# Strand pairing and side-chain packing in a minibinder against an archaeal endonuclease

An exposed strand edge offers backbone hydrogen bonds, but a partner that pairs with it must also suit the side chains alongside. On this endonuclease from a Desulfurococcaceae archaeon, those side chains mix hydrophobic surface with charges of both signs.

Target sequence: MTPACKGCFSVKSSTRSYTIIFDSKSCRGYAEESTAVELAERWFGKYEGSRLLLDLVEIAYLLLSGHTKVIVENKTVSKLDDLVSTHSECFKSFFWPMLSVFKDLRDRGRRVKILEPMKFLVKDKTGRLRLVFILEEKNPVSINILEQLVEDARRNNMLATLAIVSLQGELTYYEVTKADLRAA

Starting minibinder: LTVEFDDDFDPDNDLVVAAYLDKNGQVRSLTYSKTNPAVRFEVDPDGNPFLAFSFDGDFDAFDDLDDFLDALADDADPGSVIAFQFRPV

Modelled complex:
């Protein structure tokens, strides 16, 4: 299926091609030198020494957005589908909702840091920070987890936010606060 | 029983979800939503509340905030209420 506006994006961009080295054991990758500097400025990855370590979700996003090559044991992979086919064990069930939310936020121009599985730090366009917890529609969340998210966000002057992935794959975002109740 | 919401609470679009202990010590929940409610607390077989989402609109909810607060005050042990405001972003 071709995109609706192929001609709009067929013009050669001046955007550089990124090269990421993939580690099959850890299911993560890294970037070095100028690639690491550029990606780090965009809030991708976390430095470990001189290398920028990238999460699988970040690598998947970069493959989907084009102009990224992933080196797997001296072979070049440029399509996410190919990496999934050869490394399916890396792609756990929680990977797909994480990618959906990550891609949605990045495509809207947000900066996104992956803090833990299903938890992102997001900087919105006004400069405000959101602590985003990712949920699937039929995946229950204990009230204790919800309280913890709201309190963590409050303590750090962040907006507690739920990103819910529907059964149809649609995304809905809610800001969540605890309501104060007092005896009359 | 009074409830203090955020300064920018919007009763036309925001949801309120409360879990509480009733007078018999049982965990219950109530939802306020003026629109199609997509969020509620449910209670598992062990009596623990959890957050549920459904976007097909089959949750029962109060559509009048005063009625919601009255029902909550009538049914809940006052010190037991935990409530959250959800605002669509």
């Amino acid at each position: 299926m071709t995109p609706a506006c192929k001609g709009c994006f067929s013009v050669k961009s001046s955007t550089r091609s990124y090269t990421i080295i993939f580690d099959s054991k850890s299911c993560r990758g890294y970037a070095e030198e100028s690639t690491a500097v550029e990606l780090a400025e965009r809030w991708f990855g976390k430095y470990e020494g001189s290398r920028l370590l990238l999460d699988l979700v970040e690598i998947a996003y970069l493959l989907l957005s084009g102009h990224t090559k992933v080196i797997v044991e001296n072979k070049t992979v440029s399509k996410l589908d190919d990496l999934v086919s050869t490394h399916s064990e890396c792609f756990k069930s929680f990977f797909w909702p994480m990618l959906s939310v990550f891609k949605d936020l990045r495509d809207r121009g947000r900066r996104v840091k992956i803090l833990e599985p299903m938890k992102f730090l997001v900087k919105d366009k006004t400069g405000r920070l959101r602590l985003v917890f990712i949920l699937e529609e039929k995946n229950p969340v204990s009230i204790n987890i919800l309280e913890q998210l709201v309190e963590d966000a409050r303590r750090n002057n962040m907006l507690a936010t739920l990103a819910i992935v529907s059964l149809q794959g649609e995304l809905t975002y809610y800001e969540v606060t605890k309501a104060d109740l007092r005896a009359a | 029983l009074t409830v203090e919401f955020d300064d920018d609470f919007d009763p036309d679009n925001d949801l309120v979800v409360a879990a509480y202990l009733d007078k018999n010590g049982q965990v219950r929940s109530l939802t306020y939503s003026k629109t199609n409610p997509a969020v509620r607390f449910e209670v598992d077989p062990d009596g623990n509340p959890f957050l549920a989402f459904s976007f097909d609109g089959d949750f029962d909810a109060f559509d009048d905030l005063d009625d919601f607060l009255d029902a909550l005050a009538d049914d809940a042990d006052p010190g037991s209420v935990i409530a959250f405001q959800f605002r669509p972003v």

The binder has 89 residues, so every residue numbered above 100 belongs to the target. Binder strand 1 pairs with Asp180 and Arg182, strand 5 with Val141 and Ile143, and strand 6 and the C-terminus with the stretch from Tyr173 to Ala179.

All structures and binding effects described here come from computation, not experiment. Each variant is compared with its parent, the best design so far, and its swaps are carried forward only if it scores higher.

## Strand 1 and the target's C-terminal end

Glu4Asn/Val81Asn scores level with the starting design. On strand 1, Asn4 keeps the backbone bond to Asp180 but gives up both the salt bridge to Arg182 and a like-charge approach to Asp180. In a binder loop, Asn81 still touches Leu181 and adds a hydrogen bond to its backbone. These gains and losses may cancel.

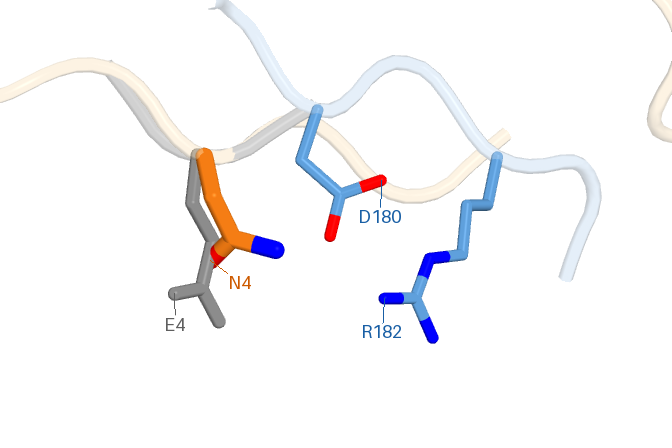
Glu4Asn is shown with the old side chain in gray, the new one in orange, and target Asp180 and Arg182 in blue. These views use one predicted model apiece and draw its polar contacts as dashes; the description keeps to bonds found in a majority of the models.

Thr2Ile/Ala83Val is predicted to stabilize the complex and becomes the parent. Ile2 keeps its backbone pairing and trades threonine's hydrogen bond to the Arg182 backbone for packing against Arg182 and Ala184. On strand 6, Val83 adds side-chain contact with its pairing partner, Ala179. Both new residues are nonpolar and β-branched, which plausibly suits paired strands, but their contributions cannot be separated.

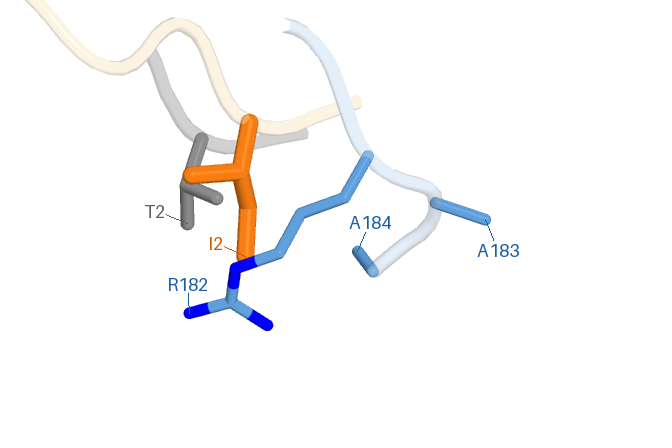
Thr2Ile lies beside target Arg182, Ala183 and Ala184.

Val3Leu/Ser54Arg scores below the parent. Leu3 rests against Leu181, as valine does. On strand 5, a serine that only grazes Glu137 and Lys138 becomes an arginine pressed against Lys138. Charge repulsion is one possible cause, and leucine's weaker preference for strands is another.

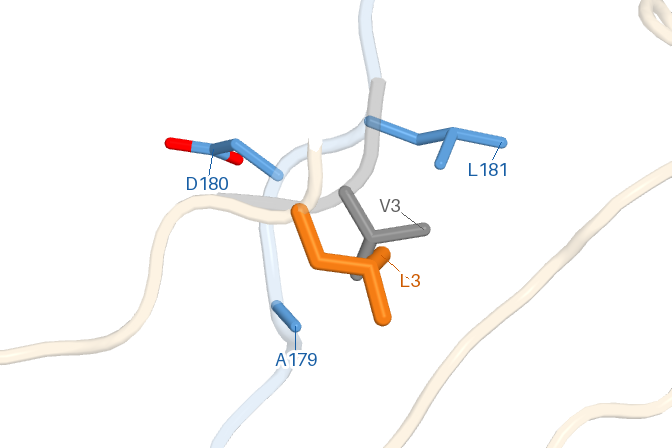
Val3Leu appears with target Ala179, Asp180 and Leu181.

## The target helix around Ile143

Phe41Tyr/Pro49Arg leaves the score essentially unchanged. On strand 4, Tyr41 retains phenylalanine's contact with Ile143 but loses Leu146. On strand 5, Arg49 reproduces proline's backbone bond and packing with Ile143, which suggests that this position accepts quite different side chains.

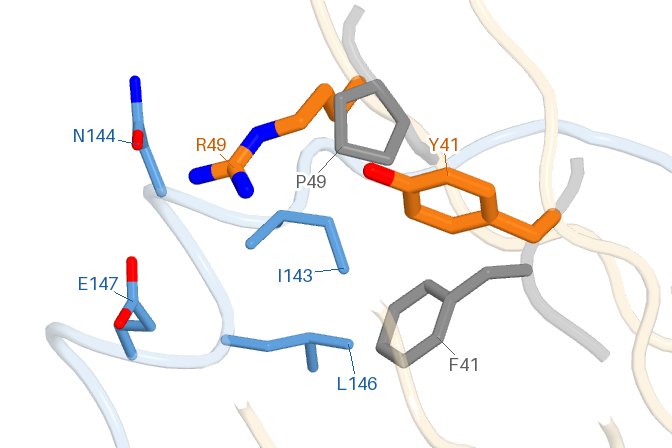
Pro49Arg and Phe41Tyr are drawn with target Ile143, Asn144, Leu146 and Glu147.

Ile82Arg is neither superior nor inferior by the score. The parent's isoleucine, on strand 6, only brushes the target, whereas arginine lies against Ile143 and Glu147, hydrogen-bonds to Asn144 and forms a salt bridge with Glu147. The cost of desolvating and ordering a long, charged side chain may offset these additions.

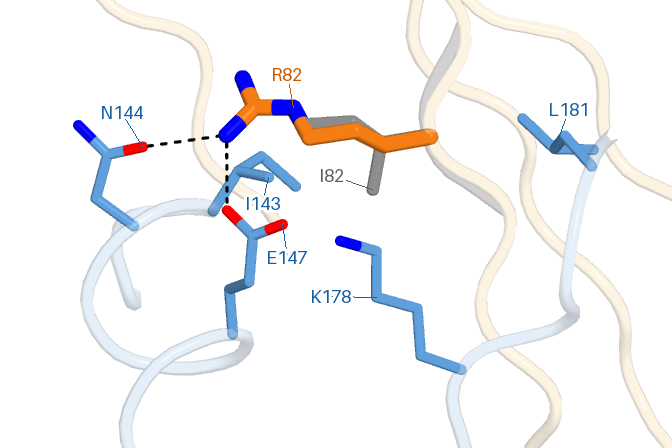
Ile82Arg sits among target Ile143, Asn144, Glu147, Lys178 and Leu181.

Leu15Phe/Phe41Tyr also scores about the same as the parent. On strand 2, Phe15 takes over leucine's contact with Tyr174, while Tyr41 loses both Ile143 and Leu146 and has no lasting contact with the target. The packing of Phe41 thus seems dispensable, although the accompanying swap could compensate in each Tyr41 variant.

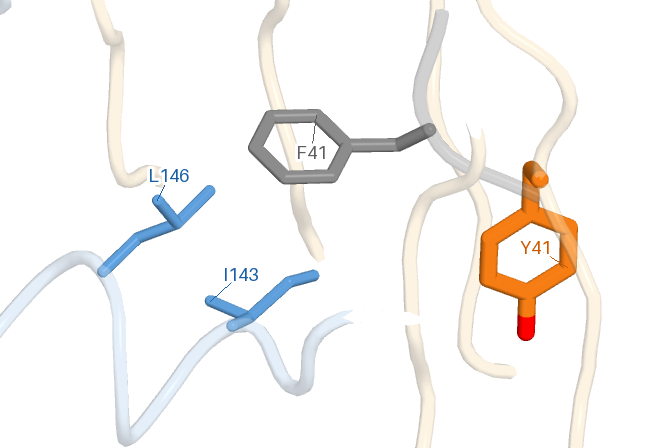
Phe41Tyr is shown with target Ile143 and Leu146.

## The target's tail and the loop at Pro140

Ile2Asp/Val81Trp has no clear predicted effect on the complex. Asp2 keeps the backbone bond to Arg182 but loses the packing against Arg182 and Ala184, and no salt bridge replaces it. Trp81 preserves valine's contact with Leu181, bonds to that residue's backbone and reaches Ala183, perhaps making up the loss.

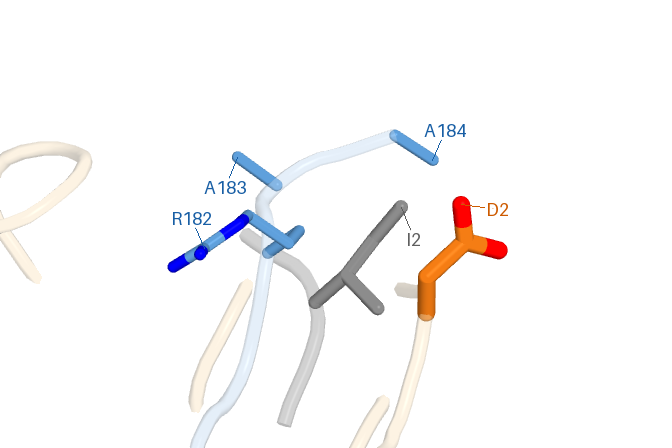
Ile2Asp appears beside target Arg182, Ala183 and Ala184.

Leu15Lys/Phe50Tyr scores on a par with the parent. Lys15 still lies against Tyr174, presumably through its aliphatic stem, and Tyr50 on strand 5 still covers Pro140. Elsewhere, the salt bridge from binder Arg87 to Glu175 disappears without an evident net penalty.

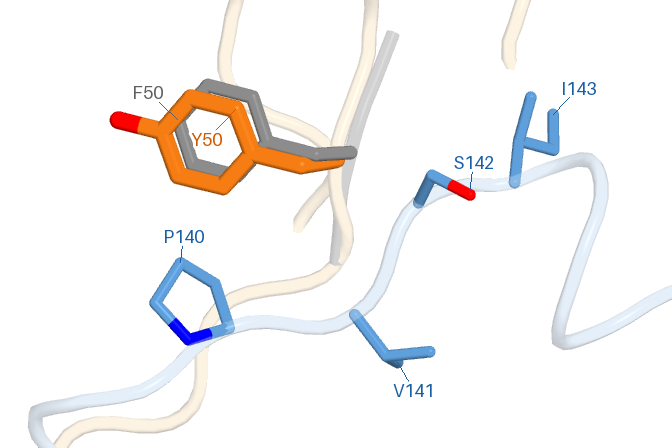
Phe50Tyr is drawn with target Pro140, Val141, Ser142 and Ile143.

## The target strand from Thr172 to Arg182

Pro37Ile is superior by the score and is carried forward. Proline in this binder loop makes no persistent contact with the target, whereas isoleucine reaches Tyr174. Nearby contacts rearrange: binder Phe50 gains Val141 and Ser142, while Phe53 leaves Tyr174 and Phe41 leaves Ile143. Hydrophobic cover for the tyrosine ring is a likely source of the gain, though releasing proline's backbone constraint may also help.

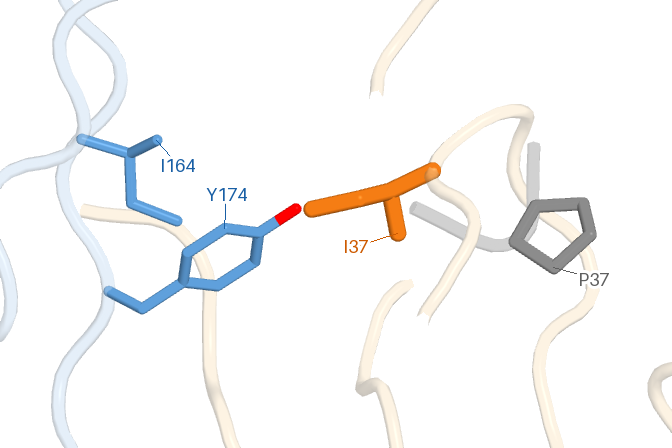
Pro37Ile is shown with target Ile164 and Tyr174.

Ile2Thr/Pro88Arg is predicted to destabilize the complex. Restoring threonine at position 2 keeps contact with Arg182 but forfeits Ala184. At the end of strand 6, Arg88 touches Thr172 as well as proline's partner Tyr174, yet neighboring Val89 loses its own contact with that ring. Poorer nonpolar packing at either site could be responsible.

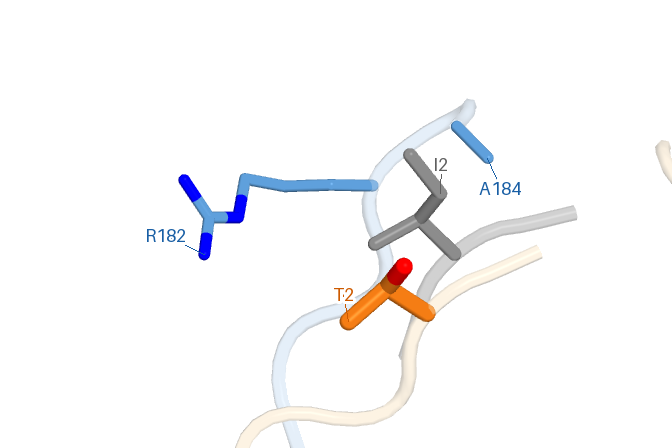
Ile2Thr appears with target Arg182 and Ala184.

Ile82Lys/Phe86Val is inferior by the score. Lys82 turns a marginal contact into a salt bridge with Glu147. Farther along strand 6, Val86 retains Tyr174 and Val176 but falls short of Leu162, which phenylalanine reaches. Since a similar salt bridge from Arg82 is neutral, the smaller side chain at position 86 is the likelier cause, although this variant does not isolate it.

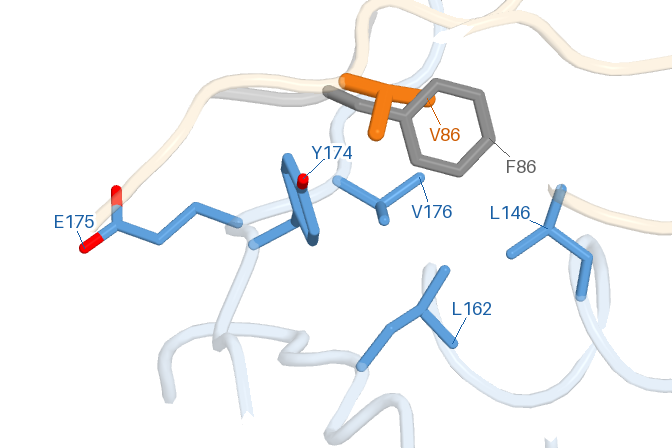
Phe86Val is drawn among target Leu146, Leu162, Tyr174, Glu175 and Val176.

Glu4Ala scores far below the parent. No reliable bound arrangement emerges, so the contacts of Ala4 are unknown. The parent's glutamate pairs with the Asp180 backbone, lies against Asp180 and Arg182, and forms a salt bridge with the latter. Losing that bridge is an incomplete explanation, because the earlier Asn4 variant also lacks it and holds level. A larger, polar side chain may be what matters, though that variant has a different parent and a second swap.

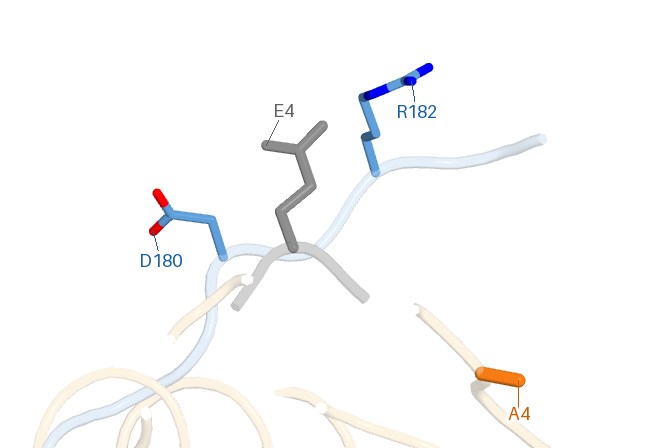
Glu4Ala is laid onto the parent's pose beside target Asp180 and Arg182.

## The target's sheet face and adjoining loop

Phe55Tyr/Val83Arg is predicted to destabilize the complex severely. In a binder loop, Tyr55 keeps the contacts with Glu137, Ile164 and Ser166 but exchanges packing against Thr172 for a hydrogen bond. Arg83 retains valine's contacts with Ala179 and Leu181, while binder Glu4 loses its backbone pairing with Asp180. Either a hydroxyl in a snug site or a bulky charge that disturbs strand 1 could explain the drop.

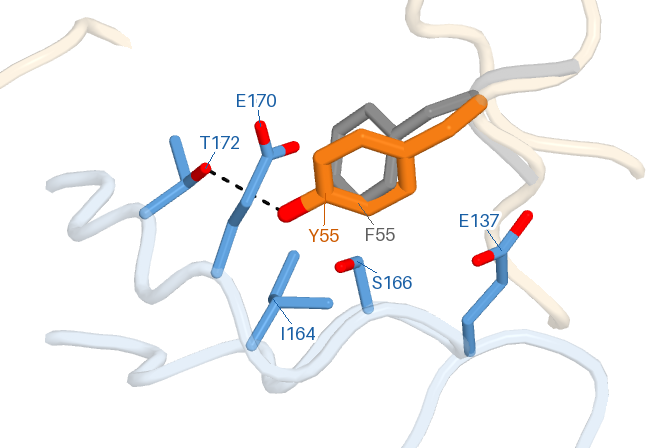
Phe55Tyr sits among target Glu137, Ile164, Ser166, Glu170 and Thr172.

Phe50Tyr on its own scores below the parent. Both rings touch Pro140, Val141 and Ser142, so the contacts do not explain the difference. The same swap is neutral alongside Leu15Lys in an earlier parent, suggesting that the hydroxyl's cost depends on context.

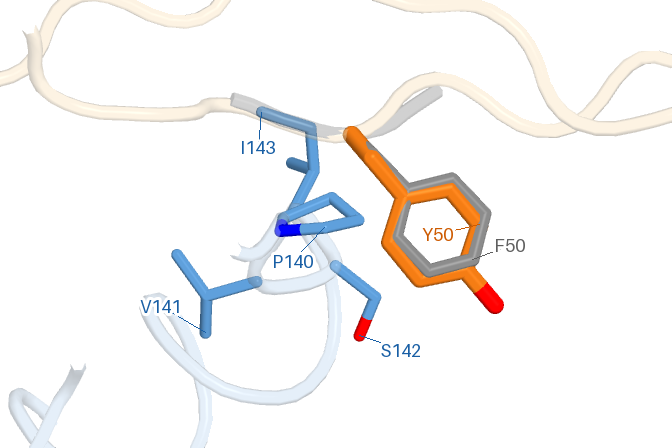
Phe50Tyr appears beside target Pro140, Val141, Ser142 and Ile143.

By the score, Phe86His/Val89Ile is far inferior to the parent. His86 keeps Tyr174 but loses Leu162 and Val176, and the binder shifts on the target. Terminal Ile89 gives up valine's backbone pairing with Tyr173, bonds instead to Arg110 and Lys125, and lies against Leu105, Arg108, Arg130 and Tyr173. Ala179 now pairs with binder Val81 rather than Val83. A smaller, more polar ring may anchor strand 6 poorly, but either swap could drive the slip.

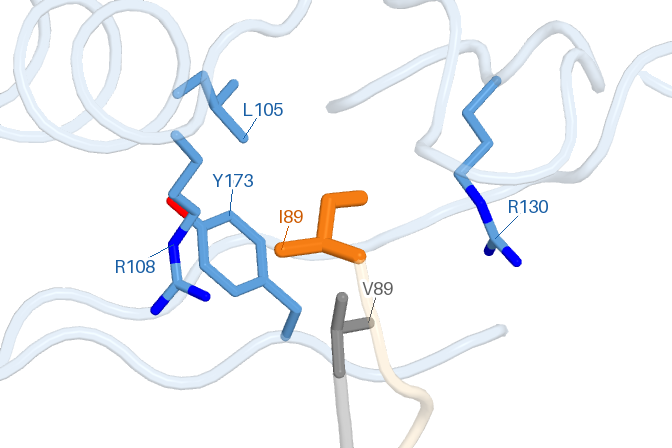
Val89Ile is shown near target Leu105, Arg108, Arg130 and Tyr173, with the parent laid onto the new pose.

## Binder strands 3, 4 and 6

Val27Pro/Ala38Gly scores above the parent and replaces it. Position 27 on strand 3 and position 38 on strand 4 make no sustained target contact before or after the swaps. New contacts appear elsewhere: binder Ala19 meets Ile143, Ser54 hydrogen-bonds to Lys138, and Ile82 settles against Glu147. Proline and glycine both alter backbone preferences, so a small adjustment of the fold is plausible, with neither swap separately credited.

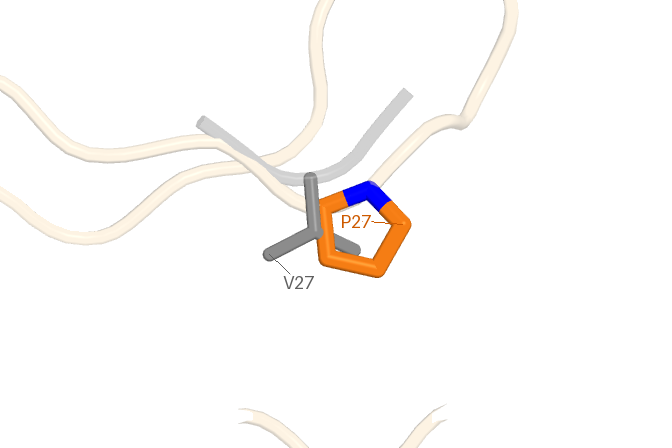
Val27Pro is shown with no target residue near enough to draw.

Phe86Trp is predicted to destabilize the complex greatly. Tryptophan touches Leu162, Tyr174 and Val176, just as phenylalanine does, but binder Phe53 loses Leu162 and Ser54 loses its bond to Lys138. The larger ring may crowd strand 5. Together with the valine and histidine variants, this suggests a site matched to phenylalanine in both size and polarity.

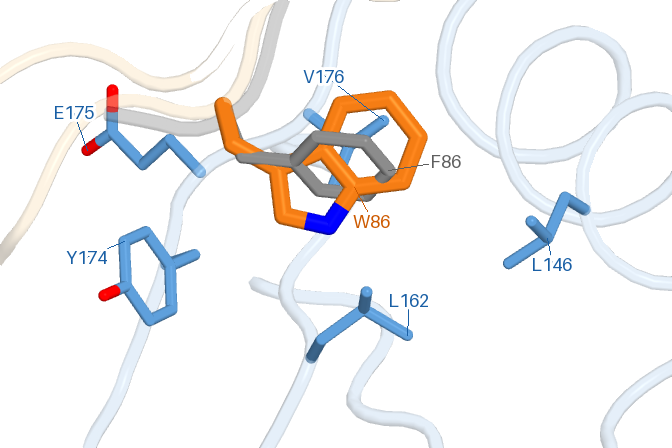
Phe86Trp is drawn among target Leu146, Leu162, Tyr174, Glu175 and Val176.

## The interface as a whole

The best design carries Thr2Ile/Val27Pro/Pro37Ile/Ala38Gly/Ala83Val. It scores far above the starting design, and its interface is predicted with confidence.

Final sequence: LIVEFDDDFDPDNDLVVAAYLDKNGQPRSLTYSKTNIGVRFEVDPDGNPFLAFSFDGDFDAFDDLDDFLDALADDADPGSVIVFQFRPV

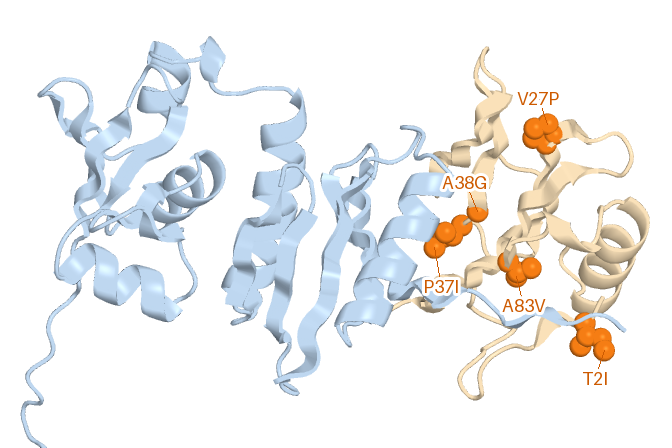
The final complex is shown with the target in pale blue, the binder in pale orange, and side chains that differ from the start as orange spheres.

The predictions favor a binder built on backbone pairing. Binder positions 2 and 4 pair with Arg182 and Asp180, and positions 83, 85, 87 and 89 follow the target from Ala179 to Tyr173. Positions 49, 51 and 53 engage Ile143, Val141 and Lys138.

Around that framework, they favor well-fitted nonpolar side chains. The clearest cases are Phe86 against Leu162, Tyr174 and Val176, and Ile37 against Tyr174. Phenylalanine is also preferred at position 50, and Ile2 and Val83 are favored as a pair near the target's tail. Binder Phe53 and Phe55 cover the sheet and Phe84 meets the helix, though none is varied alone. Position 4 is best left polar, with glutamate facing Arg182, and Pro27 with Gly38 appears to help indirectly.

The predictions argue against alanine at position 4, tyrosine at 50, and changing the size or polarity of Phe86. Arginine at 54, 83 or 88 and tyrosine at 55 are suspect, although each appears only with a second swap. Added salt bridges from position 82 to Glu147 bring no evident predicted gain, so preserving the strand register and hydrophobic fit takes priority over adding charge.